# Mutating a minibinder against a STAS/SEC14 domain protein

The target is a STAS/SEC14 domain-containing protein from Cytophagales, possibly one domain of a longer chain. The site consists mainly of two loops and the helices beside them.

Target sequence: METHKIVTKKGMIYYEESLNALVALWNDRFMLQGEYRETMEQVLELMKSTGASSFITDVRTSKVLSRDQQEYQINEMFPKFIRAGLKRSAYVVPKDVFVQSAIGRAEQELRKYVDVQKFKDLESAKDWVREESIRETQEANNKPEGTDTE

Starting binder, 74 residues: SERAERLIRQMEEALDAISEAPPEEAAEIARITITALRAVQREPDYNDGEFDPDTRELIGLVIDYSEQVVEAAQ

Backbone model:
């Protein structure tokens, strides 16, 4: 209840209340399997405690994932996050062709369940999350189809 | 250890080069990286030598990632 932040040697995850989103900023490309699992469990608890429905992941540091880590994402991590209320995921990506491909495989699987988009910078990702949250709220209020703010 | 630190730095440099290269060149760098790291893994005392379990896991991670780079170019 105090701080809505996780700080590790490998990066930081914080809750952005105005977006109802978690933001993950990674500054090391290597994370071993146990370390990765432990960190993701902390992130899951943060999502549950804050009620965040969006996740913004900055992977411009070209985070390296093994096939086993990608399987963990798909088979364990993503289902838990979806069950906790995840509705959309934004990835801030480098221009690196291979990183886009690796993100593409996990992204393709996650995209079956939530809205997933890629962005070149953090502000664009935040803008998208903000706009989608507003649109979703308007739709949930029984079609007040009035003017939105363009 | 000093050797482990040097190897980690070399792996980081290889991954930087892979990330900046076009696909065919990235795959060539990845093949070289796999060959070098597998040679390290074949050392007689690899499991009992200078590399602790975390470093050995990291070597495996970099090999796995490099294999994915090679496969993506095929």
């Amino acid at each position: 209840m105090e701080t809505h932040k996780i700080v590790t040697k490998k990066g930081m995850i914080y809750y952005e209340e105005s977006l109802n989103a978690l933001v993950a900023l990674w500054n090391d490309r290597f994370m071993l399997q146990g370390e990765y699992r432990e960190t993701m469990e902390q992130v899951l608890e943060l999502m549950k405690s804050t009620g965040a429905s969006s996740f913004i992941t900055d992977v411009r540091t070209s985070k390296v994932l093994s096939r086993d880590q990608q399987e963990y994402q798909i088979n364990e991590m993503f289902p838990k996050f979806i069950r906790a209320g995840l509705k959309r995921s934004a990835y801030v990506v480098p221009k690196d062709v291979f990183v886009q491909s690796a993100i593409g495989r996990a992204e393709q699987e996650l995209r079956k369940y939530v809205d997933v988009q890629k962005f070149k910078d953090l502000e664009s990702a935040k803008d998208w999350v903000r706009e989608e949250s507003i649109r979703e709220t308007q739709e949930a209020n029984n079609k007040p189809e009035g003017t939105d703010t363009e | 250890s000093e050797r482990a630190e040097r190897l980690i730095r070399q792996m980081e440099e290889a991954l930087d080069a892979i990330s900046e290269a076009p696909p065919e060149e990235a795959a060539e760098i990845a093949r070289i990286t796999i060959t070098a790291l597998r040679a390290v893994q074949r050392e007689p005392d690899y499991n009992d030598g200078e590399f602790d379990p975390d470093t050995r896991e990291l070597i495996g991670l970099v090999i796995d990632y490099s294999e994915q780079v090679v496969e993506a170019a095929q």

Binder helices 1 and 3 face the site. Helix 1 meets target Arg29 and Phe30, while helix 3 runs past target Leu32, Phe30, Val64 to Arg67, and Phe98. Every structure and outcome here comes from computer prediction, with nothing measured in a lab. Each candidate is built on, and compared with, the current lead, meaning the best design so far.

## Helix 1 and the target's Phe30 loop

Modeling suggests that with p.Leu15Ala the binder gains affinity, so this becomes the current lead. Like leucine, Ala15 rests against target Arg29 and Phe30, but the pose shifts. Binder Tyr65 now reaches target Phe30, and binder Leu61 trades target Val64 for Leu32. The smaller side chain may let the helices settle better around the loop.

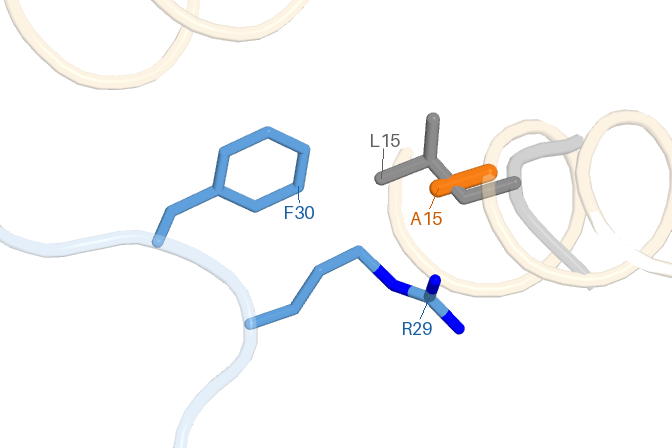
p.Leu15Ala by target Arg29 and Phe30, with the old binder laid onto the new pose, the old side chain gray, the new one orange and target residues blue. Dashes in these pictures mark polar contacts in a single prediction; only those that persist from model to model count as bonds in the text.

Think of p.Ala15Met with p.Ser19Lys as a large predicted downgrade. Binder Ala15 sat against target Arg29 and Phe30, and Ser19 only grazed Arg29; now no reliable complex emerges. Methionine may crowd the loop, or lysine may be repelled by the arginine.

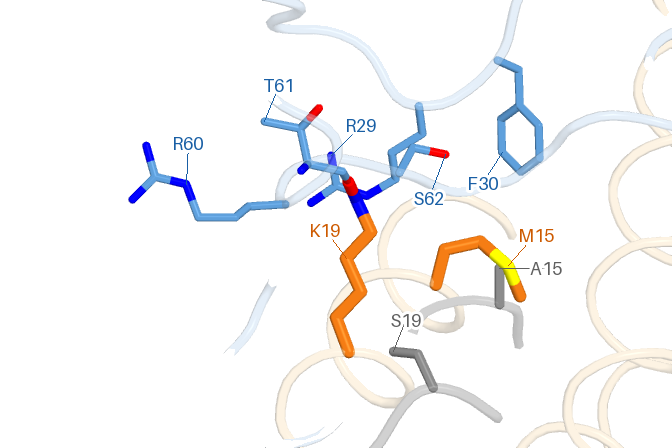
p.Ala15Met and p.Ser19Lys near target Arg29, Phe30 and Ser62.

The model says p.Glu12Tyr with p.Glu71Asp strengthens the interface, and both are carried forward. Binder Glu12 had no steady partner, whereas Tyr12 lies against target Asp28 and Phe30 and hydrogen-bonds to Asp28. On helix 3, Asp71 gives up the salt bridge Glu71 made with target Arg67, while binder Tyr65 and Gln68 pick up target Phe98. The tyrosine is a plausible contributor, though it is not tested alone.

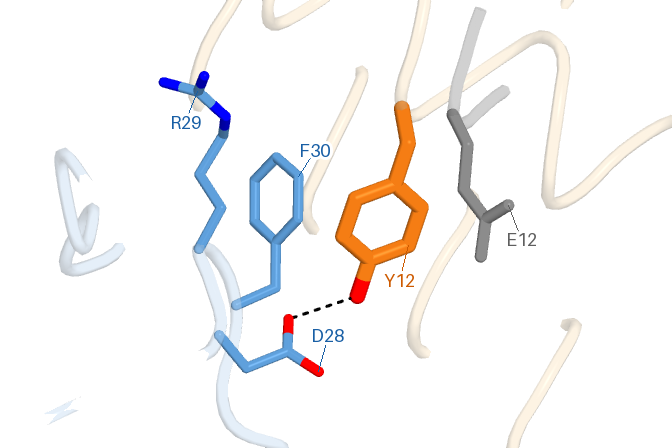
p.Glu12Tyr beside target Asp28, Arg29 and Phe30.

With p.Tyr12Glu, p.Leu61Phe, p.Ser66Asn and p.Asp71Glu, modeled affinity falls sharply. The binder cannot be placed with confidence. Positions 12 and 71 merely revert, and binder Ser66 had no steady contact, so suspicion falls partly on the bulkier ring replacing Leu61 against target Phe30 and Leu32.

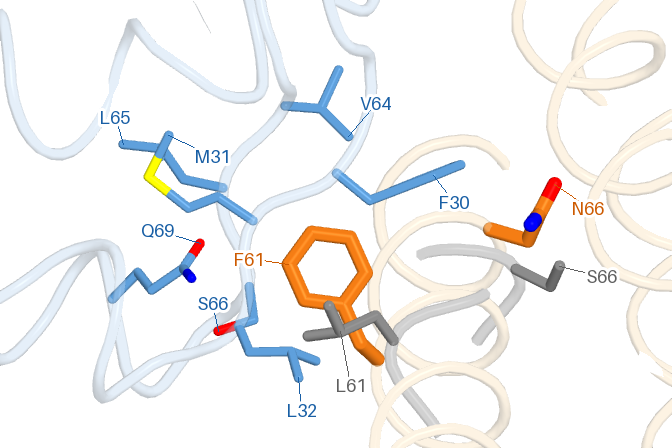
p.Leu61Phe and p.Ser66Asn with target Phe30, Leu32, Val64 and Ser66.

## Binder position 65 and the surrounding interface

Think of p.Ser19Gln with p.Tyr65Asn as a downgrade to predicted binding. Binder Gln19 reaches farther than serine, hydrogen-bonding to target Lys63 and the Ser62 backbone. Tyr65, however, covered target Phe30, Val64 and Phe98. Asn65 keeps Phe30 and hydrogen-bonds to the Val64 backbone, probably a poor exchange for a ring on this nonpolar patch.

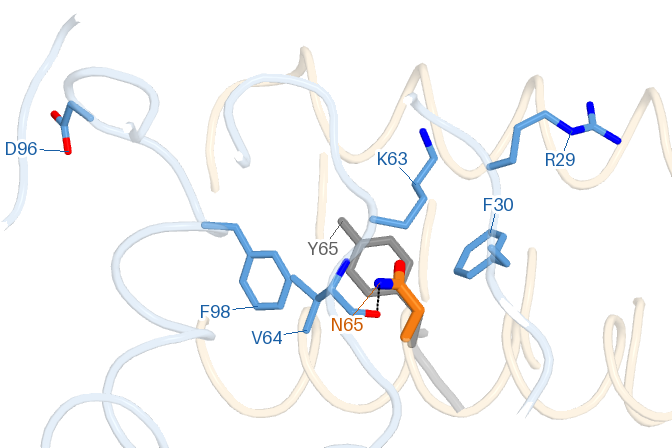
p.Tyr65Asn among target Phe30, Lys63, Val64 and Phe98.

The model says p.Tyr12Asp, p.Glu57His, p.Asp64Pro and p.Glu67Lys together greatly weaken the interface. No dependable pose remains, and there are several suspects. Binder Asp12 would face acidic target Asp28, and Glu57, which held target Leu32 and the Gln33 backbone, is gone. Both acids paired with target Arg67 go too, one for a helix-breaking proline and one for a like charge.

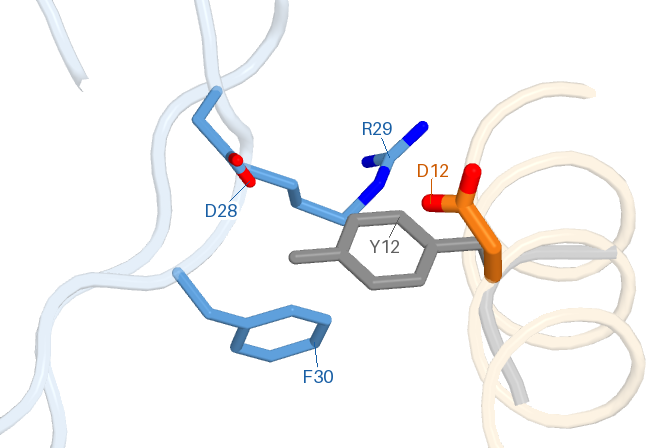
p.Tyr12Asp near target Asp28, Arg29 and Phe30, with the variant laid onto the earlier design's pose.

Modeling suggests that with p.Tyr65Asn alone the binder loses much of its affinity. Asn65 touches target Phe30 but neither Val64 nor Phe98. Helix 1 adjusts too: binder Tyr12 leaves target Asp28 for Arg29, and binder Asp16 comes near the like-charged Asp28. The ring evidently matters in this background, and the milder loss earlier suggests Gln19 partly compensates.

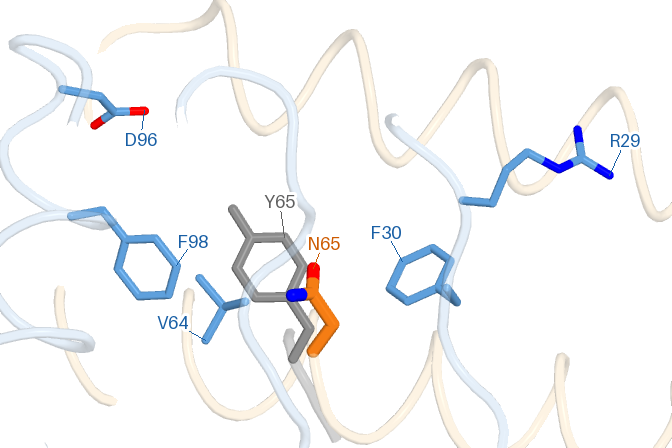
p.Tyr65Asn with target Phe30, Val64 and Phe98.

Consider p.Asp16Gln with p.Tyr65Asp a major downgrade in the prediction. The model finds no trustworthy arrangement. Binder position 16 loses the charge that paired with target Arg29, and position 65 brings a carboxylate to target Phe30, Val64 and Phe98, where burying it would likely be costly.

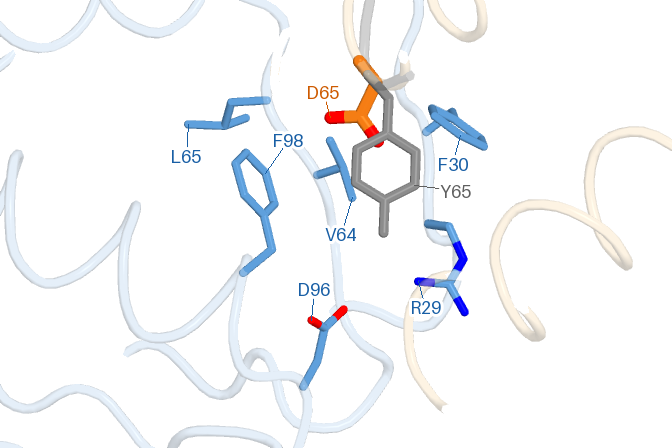
p.Tyr65Asp near target Phe30, Val64 and Phe98, with the variant laid onto the earlier design's pose.

According to the model, p.Asp64Glu with p.Tyr65Trp weakens the interface severely. Binder Trp65 keeps target Phe30 and Val64 but swaps Phe98 for Lys63. Binder Glu64 retains the hydrogen bond to target Arg67's backbone, yet neither it nor Glu67 now forms a salt bridge there. Binder Gln68 also loses its bond to target Leu65's backbone. Either larger side chain could be nudging helix 3 out of place.

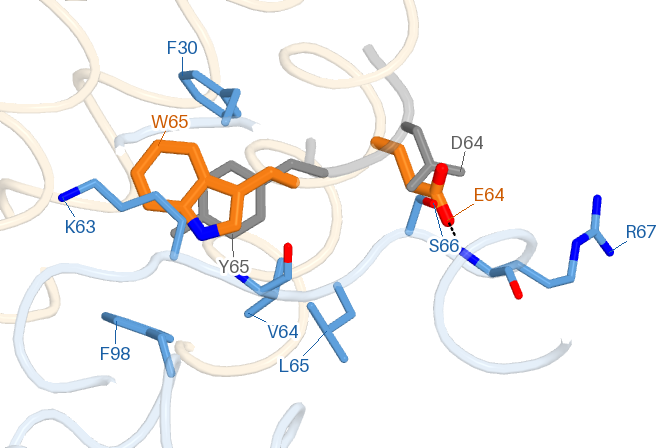
p.Tyr65Trp and p.Asp64Glu with target Phe30, Lys63, Val64, Arg67 and Phe98.

With p.Ser19Gln, p.Ala30Gly, p.Ile32Glu and p.Tyr65Asn, the binder keeps roughly the same predicted affinity, and the current lead stays. Binder Asn65 again touches only target Phe30, while Gln19 bonds to target Ser62 and Lys63 and also leans on that lysine. Binder Tyr12 leaves target Asp28 for a hydrogen bond to the Phe30 backbone. These helix 1 contacts may offset the missing ring, but how the two helix 2 mutations might help is unclear, since neither has a steady target contact.

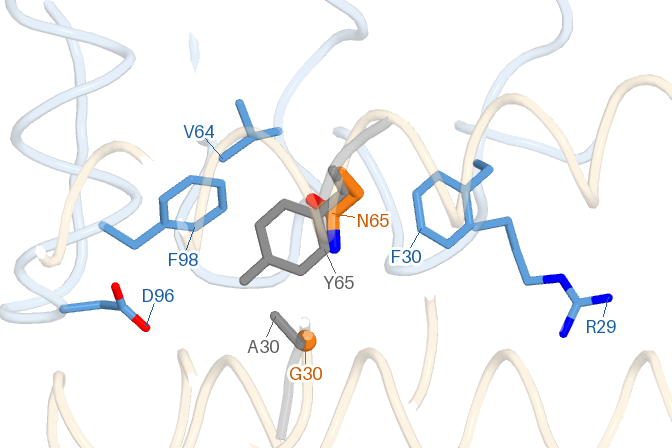
p.Tyr65Asn and p.Ala30Gly, shown with target Arg29, Phe30, Val64 and Phe98.

Think of p.Tyr12Leu, p.Ala15Pro, p.Asp16Glu and p.Tyr65Phe as a steep downgrade to modeled binding. Binder Leu12 and Glu16 lose their predecessors' hold on the target loop from Asp28 to Phe30. Binder Pro15 trades target Arg29 for Lys63 and may distort helix 1, while Phe65 reaches only target Phe30. No single mutation can be blamed.

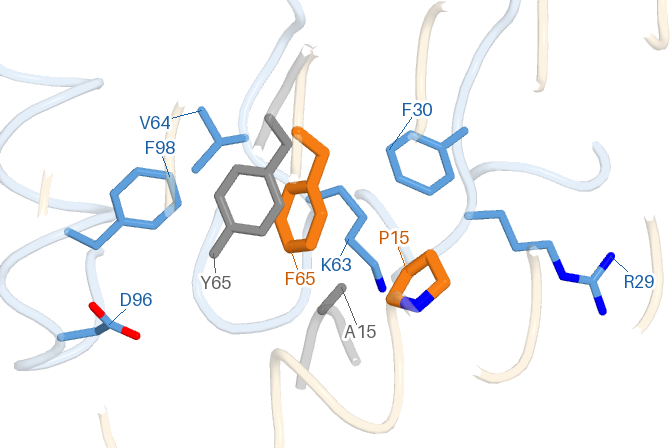
p.Tyr65Phe and p.Ala15Pro with target Arg29, Phe30, Lys63, Val64 and Phe98.

## Around target Arg29, Phe30 and Leu32

The model says p.Asp54Phe with p.Leu58Arg badly weakens the interface. Binder Asp54 lay against target Leu32, and Leu58 against Phe30; the variant has no credible pose. A long, charged arginine seems a poor substitute for leucine on that ring, though the added phenylalanine may also interfere.

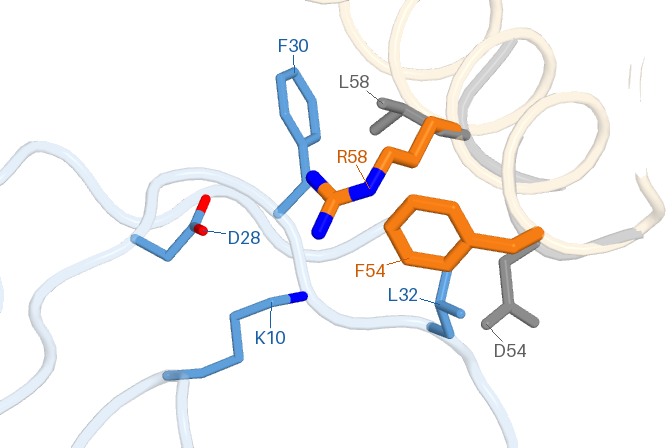
p.Leu58Arg and p.Asp54Phe near target Phe30 and Leu32, with the variant laid onto the earlier design's pose.

Modeling suggests that with p.Asp16Glu the binder retains its affinity, and the mutation is not kept. Binder Asp16 formed a salt bridge with target Arg29, while Glu16 has no steady partner. That bridge looks dispensable, although a new contact between binder Ala72 and target Phe98 could mask a cost.

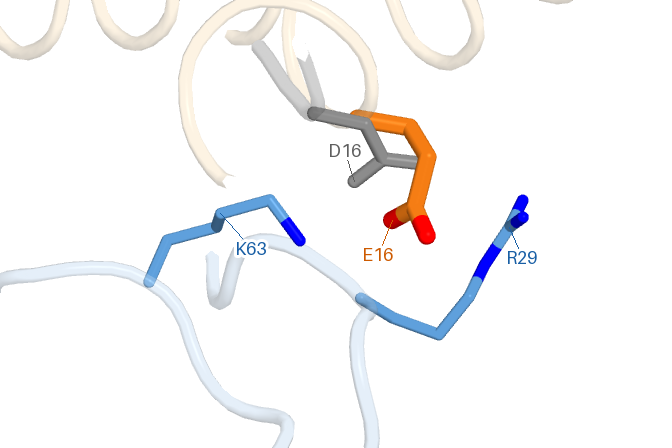
p.Asp16Glu near target Arg29 and Lys63.

Think of p.Leu58Met as a large downgrade to predicted binding. Binder Leu58 sat on target Phe30, and with methionine the model cannot settle on a pose. Both are hydrophobic and similar in size, so leucine's branched shape is probably what fits.

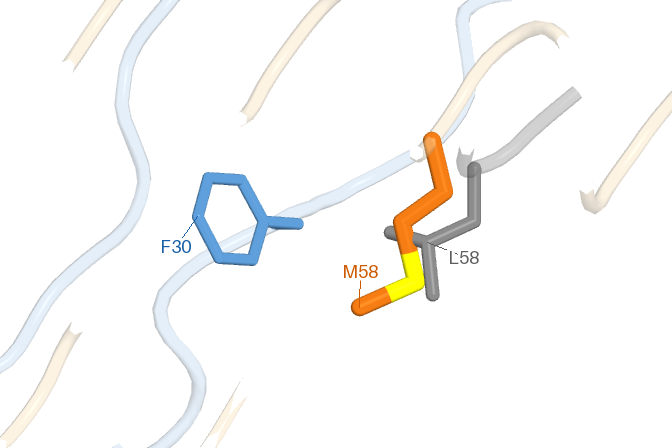
p.Leu58Met beside target Phe30.

The model says p.Glu57Val with p.Asp64Trp weakens the interface drastically. The docking becomes uncertain. Binder Val57 has no side-chain group to replace Glu57's hydrogen bond with target Gln33. Trp64 puts a bulky, uncharged ring where Asp64 engaged both the backbone and the charge of target Arg67. Either could account for the loss.

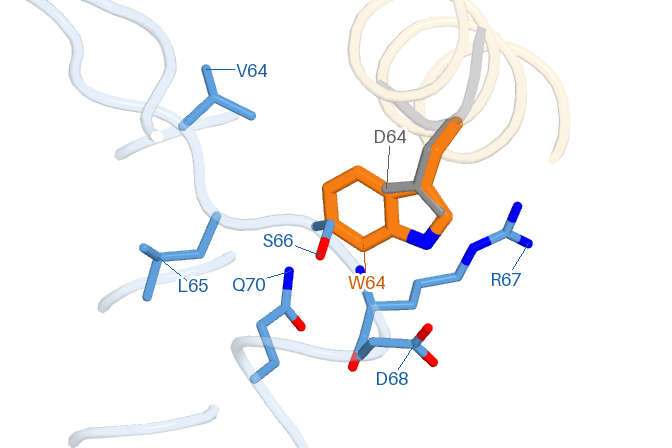
p.Asp64Trp near target Ser66 and Arg67, with the variant laid onto the earlier design's pose.

## Between the two target loops

With p.Ile8Val, p.Ser19Gln, p.Thr55Val and p.Asp71Glu, the binder loses computed affinity. Binder Gln19 here bonds to target Arg29 and Ser62, missing Lys63. The two valines make no steady target contact, and Glu71 only brushes target Arg67, as aspartate did. Binder Tyr65 and Gln68 both lose target Phe98, which may outweigh the new hydrogen bonds.

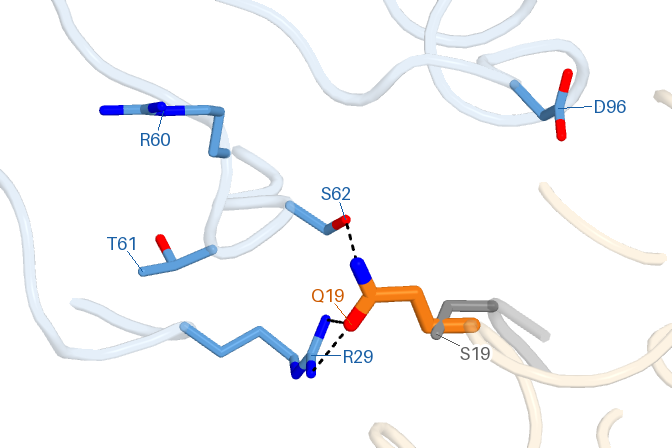
p.Ser19Gln with target Arg29, Thr61 and Ser62.

Consider p.Ala15Phe a heavy downgrade to predicted binding. Binder Phe15 keeps alanine's contacts with target Arg29 and Phe30 and adds Lys63 and Val64, but binder Tyr65 loses Phe30. The new ring apparently intrudes on the tyrosine's space, so touching more of the target need not mean fitting better.

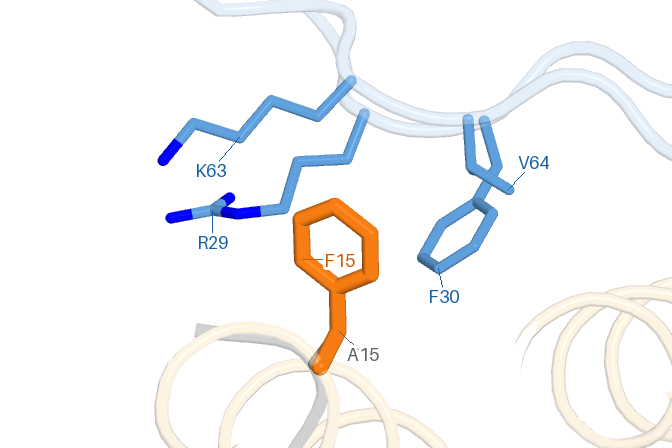
p.Ala15Phe among target Arg29, Phe30, Lys63 and Val64.

The model says p.Ile8Thr, p.Ser19Gln, p.Pro44Val and p.Leu61Ile strengthen the interface, and all four enter the current lead. Where serine hardly touched the target, binder Gln19 hydrogen-bonds to the Thr61 and Ser62 backbones and to Lys63. Binder Ile61 keeps leucine's contacts with target Phe30 and Leu32, while Thr8 and Val44 have no steady ones. Binder Tyr12 moves from target Asp28 to Arg29 and the Phe30 backbone. Gln19 is an appealing explanation, but it is not isolated and its other combinations fare differently.

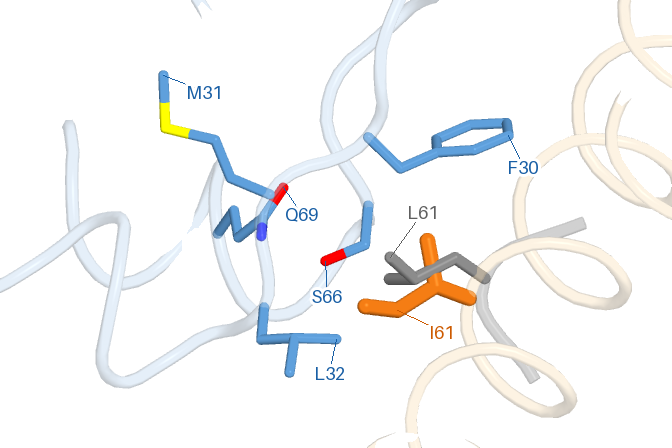
p.Leu61Ile with target Phe30, Leu32 and Ser66.

Modeling suggests that with p.Leu58Trp the binder loses a great deal of affinity. Binder Leu58's contact with target Phe30 gives way to a complex the model cannot resolve. Together with the methionine result, this suggests a spot that needs a particular shape as well as a nonpolar side chain.

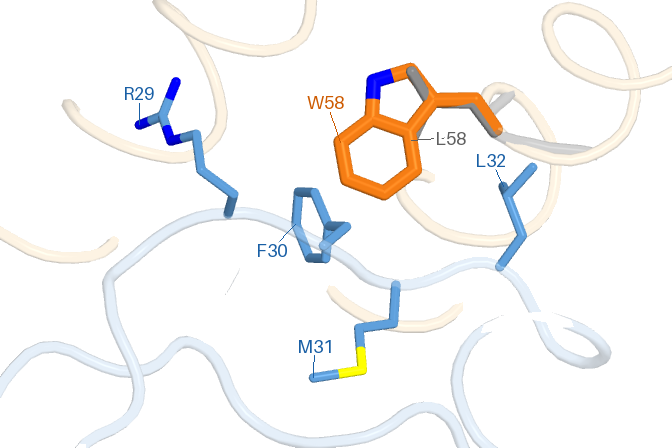
p.Leu58Trp near target Phe30 and Leu32, with the variant laid onto the earlier design's pose.

## What this target wants from a binder

The best design carries p.Ile8Thr, p.Glu12Tyr, p.Leu15Ala, p.Ser19Gln, p.Pro44Val, p.Leu61Ile and p.Glu71Asp. It is predicted to bind far better than the start, with a confidently modeled interface.

Final sequence: SERAERLTRQMYEAADAIQEAPPEEAAEIARITITALRAVQREVDYNDGEFDPDTRELIGIVIDYSEQVVDAAQ

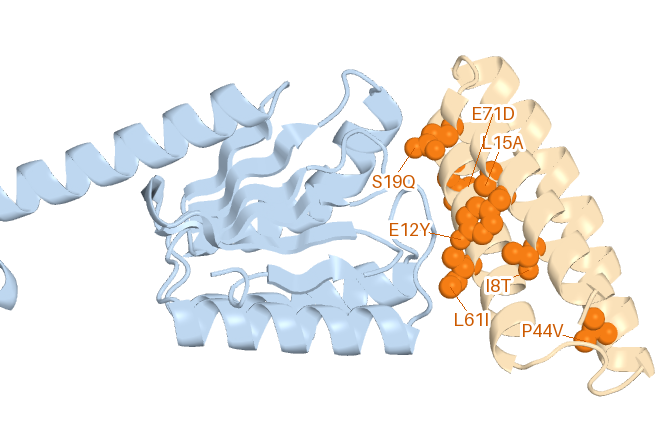
The final complex, with the target pale blue, the binder pale orange and side chains that differ from the start as orange spheres.

The predictions favor a close fit around target Phe30, supplied by binder Tyr12, Ala15, Leu58, Ile61, Val62 and Tyr65. Single mutations give the firmest guidance: a small residue at 15, leucine at 58, and tyrosine over asparagine at 65, although one combination tolerates asparagine.

Around that core, they favor polar partners for the target's backbone and basic side chains. Binder Gln19 meets target Thr61 to Lys63, Glu57 meets Gln33, and Asp64 and Glu67 pair with Arg67. Binder Gln68 bonds to target Leu65 and Gln70 and, with Val69 and Ala72, covers Phe98. These preferences rest on modeled contacts and combined mutations, so they are less certain. Binder Asp16's salt bridge with target Arg29 appears optional.

The predictions disfavor a large ring at binder position 15, methionine or tryptophan at 58, and combinations that introduce proline into the contact helices or strip the acids from target Arg67.